Side-chain changes in a minibinder against Gloeobacter Gll3737

The starting design was a 91-residue minibinder that laid a five-stranded sheet against the Gll3737 protein from Gloeobacter. The structures and outcomes described here all came from computation, and none was measured in an experiment.

Target sequence: MPEPMDIYSSSGTLAALTVTSLAESLRWYRDALGFEVVSTLPGSDGLPVRARLRWAPNAEIVLLEQDPAVRLEGERGIGFSVTFWAAGRGVEPIAEQALAHGADIVGEPRDQPWGLREITIYDPDCYRLVFAEPLA

Starting design: MYKVDVDVYKSKDENGKEFLTIFVFAKINTDDYSEEELIEIYLEIIRQGLKQEGIDINVDDFDAEPKIIYRNGKNYFILKKDDTYLYAVAR

Computed backbone of the complex, before any changes:
Amino acid sequence: MPEPMDIYSSSGTLAALTVTSLAESLRWYRDALGFEVVSTLPGSDGLPVRARLRWAPNAEIVLLEQDPAVRLEGERGIGFSVTFWAAGRGVEPIAEQALAHGADIVGEPRDQPWGLREITIYDPDCYRLVFAEPLA
Amino acid sequence: MYKVDVDVYKSKDENGKEFLTIFVFAKINTDDYSEEELIEIYLEIIRQGLKQEGIDINVDDFDAEPKIIYRNGKNYFILKKDDTYLYAVAR
């Protein structure tokens, strides 16, 4: 059986977030949070329309440029979040870097009843990104 | 003389084809200029960005059908040649 192609390097599911400016979001995710931009896909007019971003091995997301022909109504990210494991980096250093780039952060890190210390950071389109580590 | 930010991405599409994507961001009051004037401003912005990063790409080698695209509240100027995409992004 052939090995899966590299485009499926993270197993399971991928979250896809529709953003208002892929160019600006790529810069923000890279600089504010340290994501690696793994690939971009140009559309027929040459403007990039899709990117795959990597937080860690097997931890990737997809960003999609909003298609002006597809109507999106309402606030983005309500009732939804994407959680990333902060092990090896720490929740507080992640929050510090994001704040240095003007990110909007939901309060201080919180100790949750499920045994994790978490911080929530809004991306430029108000999607909720949760970074989690075990309680000491 | 524009203050520019430059992003360089070496990436692959879904089929594994490699390409180079360069964004050059600048603050431009686009309402002050005609389309012909904007094209020249965007070309200069790309040249400044390439020079700033030491990237040896001659903008004049790109074909003469540049595009200005307005999408999602932003203006993009696009040049492409083979697997290289150069963008100027107005802020």

On one side, binder D7 formed salt bridges with R27 and R30 of a target helix, while binder F23 and F25 rested against A23 of that helix. The binder's first strand ran beside the target strand carrying V37, S39 and T40. On the other side, binder I69, R71, Y76, I78 and Y87 gathered around the target loop from D45 to P48, and binder N72 reached target E65 and Q66. Each new design was built on the best one so far, called the reference, and compared with it.

The first change, K10→P, was a predicted improvement. The lysine, in the binder's first strand, had made no lasting contact with the target. With proline there, the backbones of binder P10 and K12 both hydrogen-bonded to the backbone of target T40, although binder Y85 lost touch with target P42. Proline restricts backbone rotation, so it may have held this stretch in a shape suited to pairing with the target strand. This design became the reference.

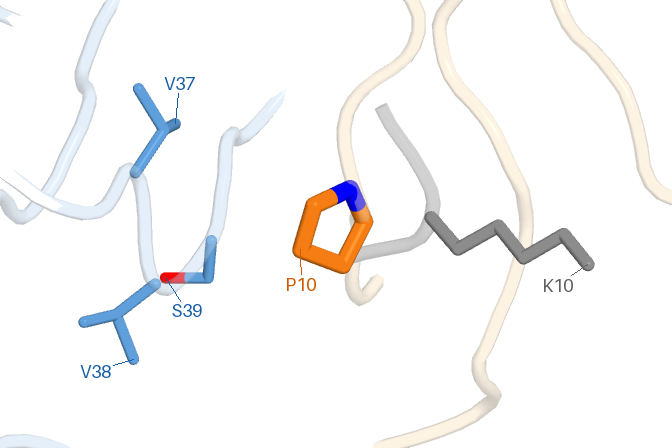
K10→P near target V37, V38 and S39, with the old side chain in gray, the new one in orange and target residues in blue. Throughout, dashed lines are the polar contacts of just the one model drawn; only those that persist from model to model count as bonds in the text.

Predicted binding with V6→Y worsened sharply. The valine had only grazed target R27, whereas the tyrosine's backbone hydrogen-bonded to it. Other contacts appeared, including a salt bridge from binder D5 to R27, while binder K67 lost its hydrogen bond to target D45. These shifts do not explain so large a drop, though the bulky ring may have fitted poorly into the binder's own fold.

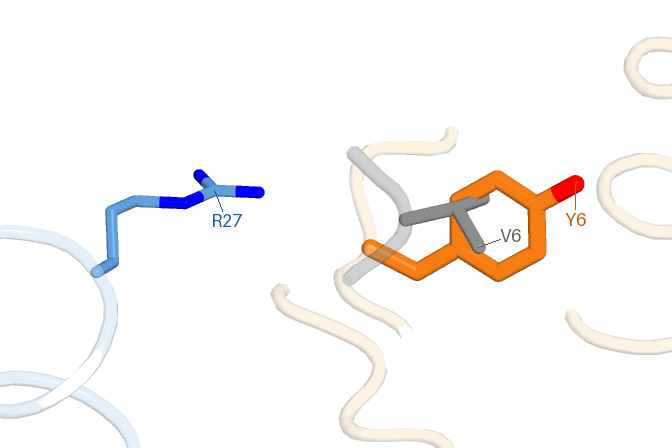
V6→Y beside target R27.

For the V89→I variant, predicted affinity stayed about level. The valine in the fifth strand had no steady partner, and the slightly larger isoleucine just brushed target A23. Small gains elsewhere, at target T40 and T20, brought no clear benefit, and the valine stayed.

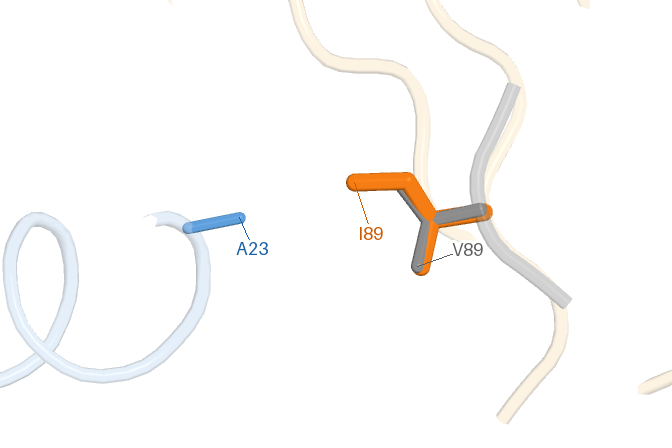
V89→I beside target A23.

G16→D came out as neutral for predicted affinity. Neither glycine nor aspartate at this second-strand position held a contact with the target, so the added charge apparently had nothing to act on. The change was not kept.

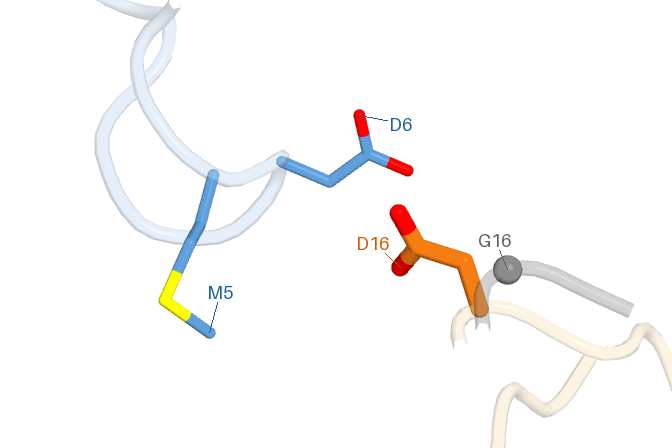
G16→D with target M5 and D6.

With K67→L in place, the target was predicted to be engaged less well than by the reference. The lysine, in the third strand, had donated a hydrogen bond to the backbone of target D45. A leucine side chain has no donor and only skimmed that residue, which probably accounts for the loss.

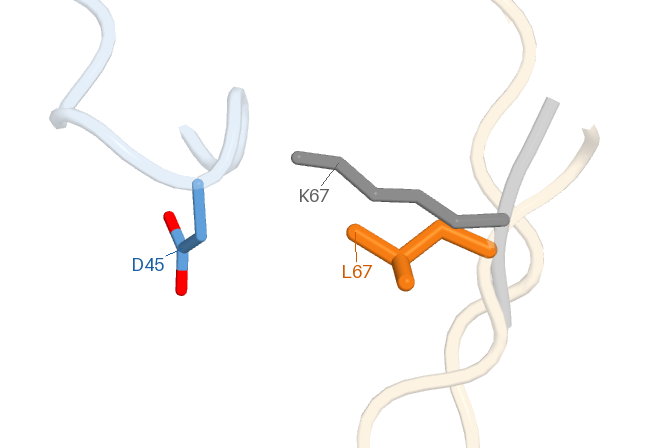
K67→L beside target D45.

The pair F23→R and Y76→V was flagged with a large drop in predicted affinity. Binder F23 had lain against target A23 and P48, and binder Y76 against target L47. The variant could not be placed on the target with confidence, so its contacts are unknown. Putting a charge on a nonpolar patch and shrinking an aromatic side chain could each do harm, and this design could not separate them.

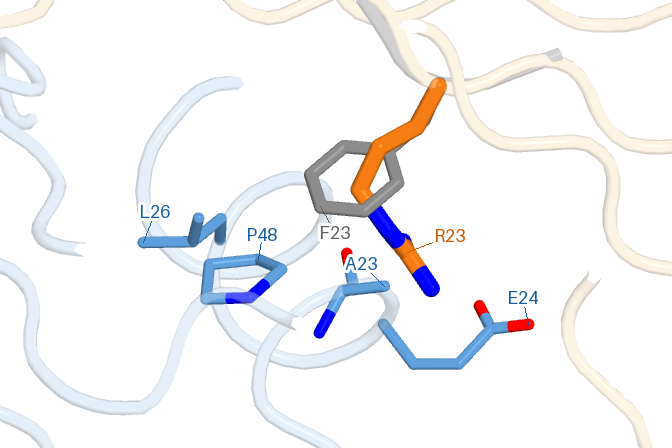
F23→R with target A23, E24, L26 and P48, the variant laid onto the earlier design's pose.

Y87→L amounted to a neutral change in the prediction. The fifth-strand tyrosine had covered target G46, L47 and P48 and hydrogen-bonded to the G46 backbone, while leucine kept only the L47 contact. Binder Y9 lost a hydrogen bond to the backbone of target R27 but met T40, and binder Y85 regained target P42. Those gains may have compensated, or nonpolar contact with L47 may have been enough here. The reference kept its tyrosine.

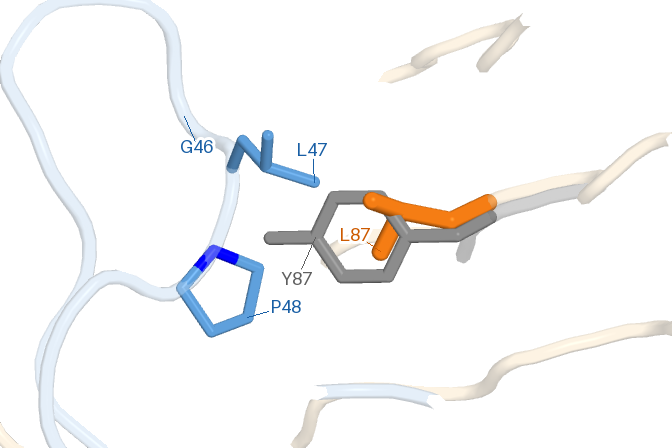
Y87→L against target G46, L47 and P48.

Modelled binding with D13→Y and R91→H together worsened. The tyrosine settled against target L41 and P42, where the aspartate had scarcely reached L41. At the binder's C-terminus, histidine gave up the arginine's salt bridge to target E24, along with its uncomfortable closeness to the positive R27. The backbone bonds from binder P10 and K12 to target T40 also disappeared, as did the contact of binder F25 with E24. New salt bridges from binder D5 and E14 to target R27 and R50 apparently did not make up for this, but neither change can be blamed alone.

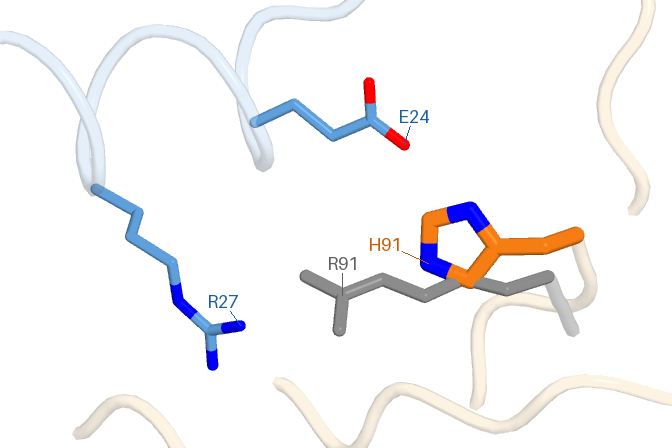
R91→H beside target E24 and R27.

For the R71→K variant, computed affinity fell. Both side chains, in the third strand, formed a salt bridge with target D45 and lay against L47. The lysine touched target P68 in place of E65, and binder D7 lost its close packing with target R27. Charge alone therefore seemed insufficient, and arginine's broad, flat guanidinium group may have fitted better between the acidic residues.

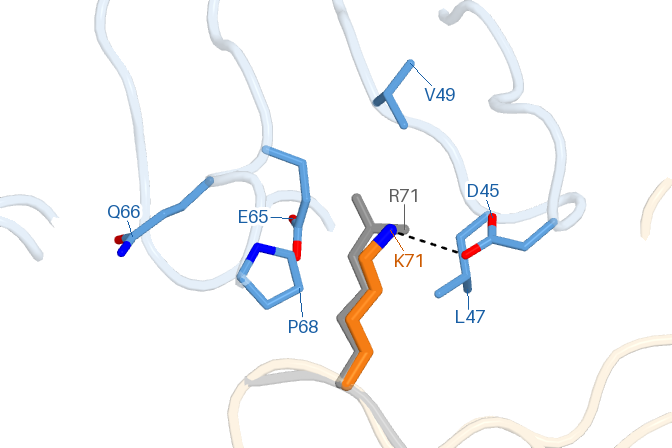
R71→K among target D45, L47, V49, E65, Q66 and P68.

F25→I reduced predicted affinity. The second-strand phenylalanine had rested on target A23 and E24, while isoleucine lost both and made only a glancing contact with R27. The shorter, branched side chain probably could not cover the helix surface as the ring had.

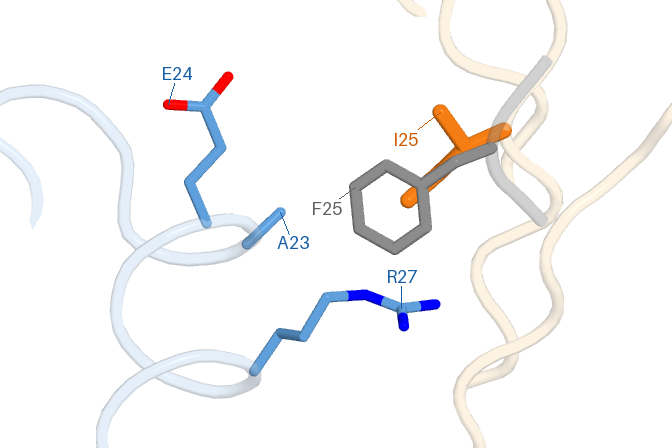
F25→I facing target A23, E24 and R27.

With V4→L and I39→T in place, the target was predicted to be engaged better than by the reference. Position 4 lies in a loop near the binder's N-terminus and position 39 in its helix, and neither had a steady target contact before or after. Elsewhere, binder D5 gained a salt bridge to target R27 and binder S11 came against target T40. The effect was presumably indirect, through how the binder held its first strand, and cannot be assigned to either change. Both were carried into the new reference.

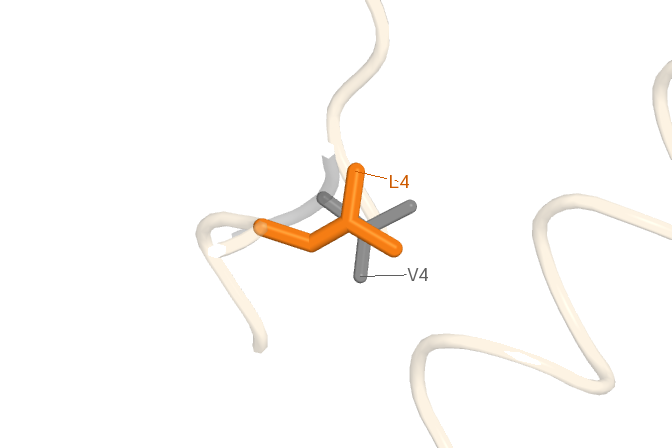
V4→L, with no target residue close enough to be drawn.

D7→N sent predicted affinity far down. The aspartate had formed salt bridges with target R27 and R30. Asparagine, similar in size but uncharged, still touched both arginines without those bridges. Further along the strand, binder P10 and K12 lost their backbone bonds to target T40, and binder Y85 left target G46. The negative charge seemed to anchor this whole edge of the sheet.

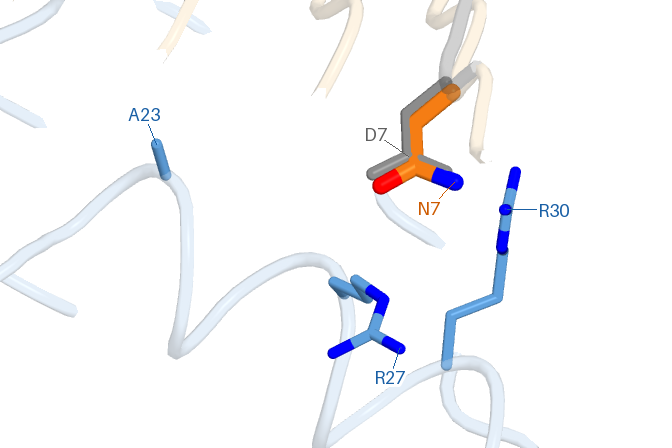
D7→N with target A23, R27 and R30.

At the same position, D7→W was a major predicted setback. No reliable bound arrangement emerged, so the tryptophan's contacts cannot be described. Like asparagine, it removed the charge facing target R27 and R30, and its bulk may have added to the trouble.

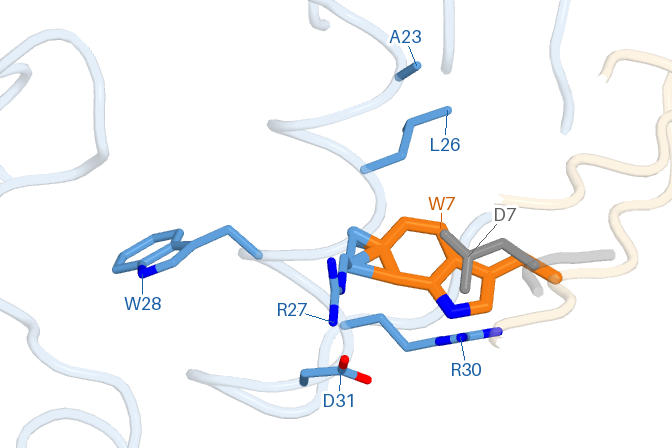
D7→W with target A23, L26, R27, W28, R30 and D31.

Predicted binding with F25→R worsened greatly. In place of the ring's contact with target A23 and E24, arginine offered a hydrogen bond to the A23 backbone and a salt bridge to E24, but it also pressed against the like-charged R27. Binder R71, N72 and K74 lost contacts with target P68, Q66 and S21, respectively. Together with the isoleucine result, this suggested that the site suited a flat, uncharged ring, and that a new salt bridge could not replace it.

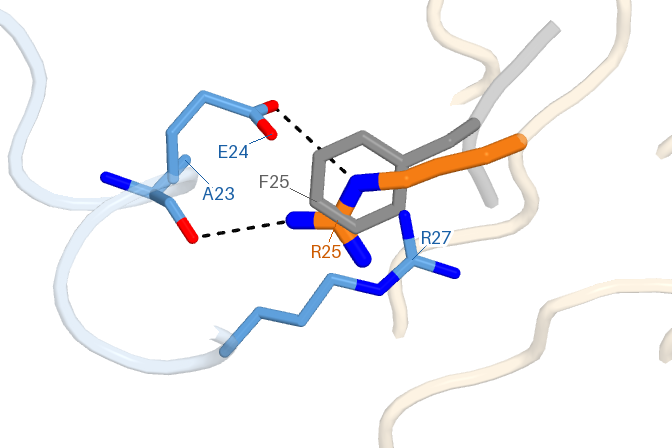
F25→R facing target A23, E24 and R27.

For the N72→S variant, modelled affinity fell steeply. From a binder loop, the asparagine had hydrogen-bonded to target E65 and the backbone of Q66. Serine made neither bond and only brushed T20 and Q66. Although still polar, it was probably too short to do the amide's job.

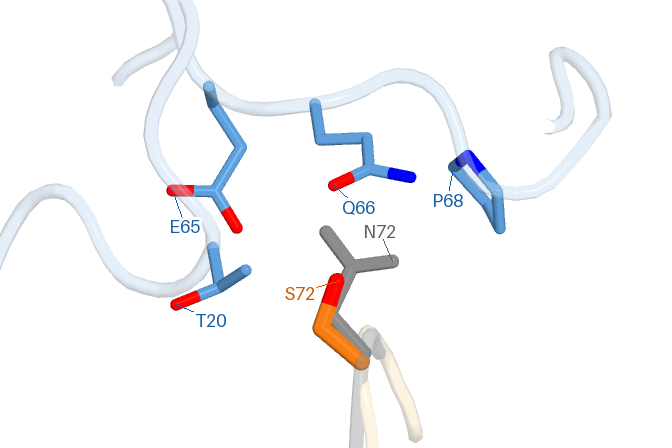
N72→S among target T20, E65, Q66 and P68.

D5→T with D7→E strongly reduced predicted affinity. Threonine still touched target R27 but lost the aspartate's salt bridge. Glutamate kept the bridges to R27 and R30, yet its extra length brought it near the like-charged target D31. Binder R91 also lost its bridge to target E24, and binder K74 its contact with S21. Either change could have been responsible, so this design did not show whether glutamate alone would be tolerated.

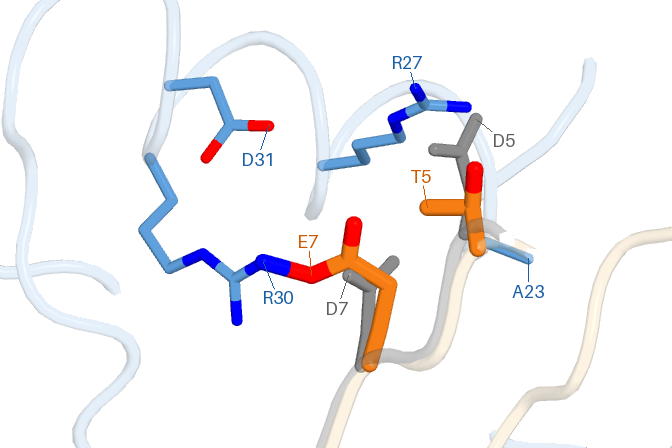
D7→E and D5→T with target A23, R27, R30 and D31.

With Y85→H in place, the target was predicted to be engaged better than by the reference. The fifth-strand tyrosine had touched target G46, whereas histidine had no lasting target contact, and binder T21 lost a hydrogen bond to target T40. The contacts do not explain the gain. The histidine was kept in the new reference.

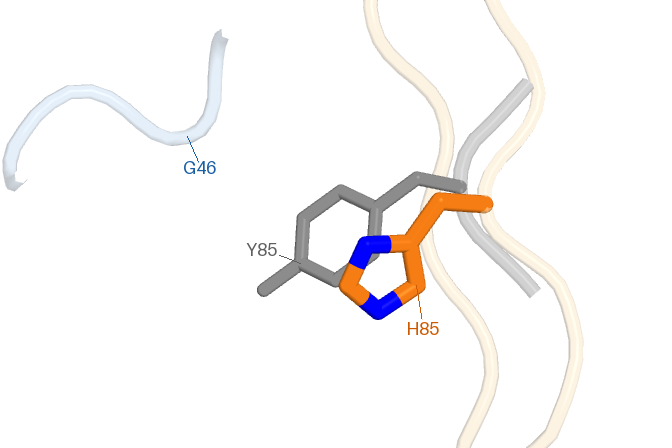
Y85→H near target G46.

K74→T was flagged as lowering predicted affinity. The fourth-strand lysine had lain along target S21, which the shorter threonine hardly reached, and binder K67 lost its hydrogen bond to the backbone of target D45. The lysine's length probably helped seat this side of the binder, and it stayed.

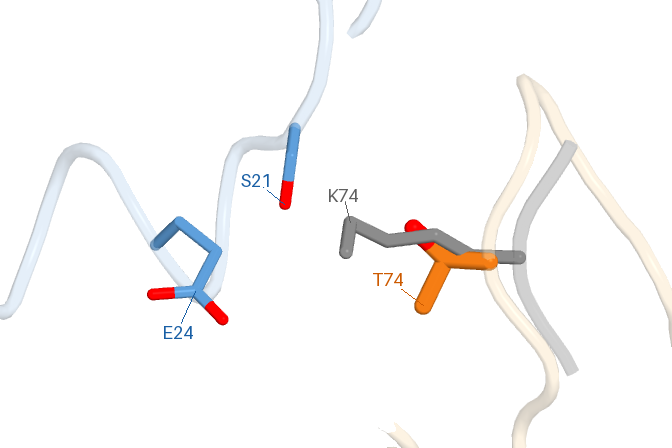
K74→T near target S21 and E24.

The best design overall was the Y85→H variant, which also carried K10→P, V4→L and I39→T. It had a confidently modelled interface and was predicted to bind far better than the starting design.

Final design: MYKLDVDVYPSKDENGKEFLTIFVFAKINTDDYSEEELTEIYLEIIRQGLKQEGIDINVDDFDAEPKIIYRNGKNYFILKKDDTHLYAVAR

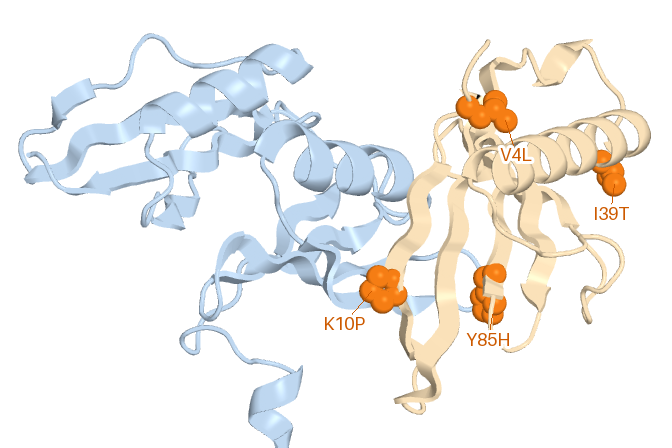
The whole final complex, with the target in pale blue, the binder in pale orange and the side chains that differ from the start as orange spheres.

For this target, the predictions favor aspartate at binder position 7 facing R27 and R30, with binder D5 alongside, and proline at 10, where the backbone pairs with target T40. Against the target helix they favor phenylalanine at 25. Binder F23 and Y76 are best left aromatic, though they were only changed together. Around the target loops, they favor long or hydrogen-bonding side chains on the binder: K67 for the D45 backbone, R71 for its carboxylate, N72 for E65 and Q66, and K74 for S21. Binder position 87 accepted tyrosine or leucine against target L47, while histidine at 85 and the L4 and T39 pair helped without steady contacts of their own. The predictions argue against removing the charge at 7, placing a positive side chain at 25 next to target R27, putting a bulky ring at 6, or shortening the side chains at 71, 72 and 74.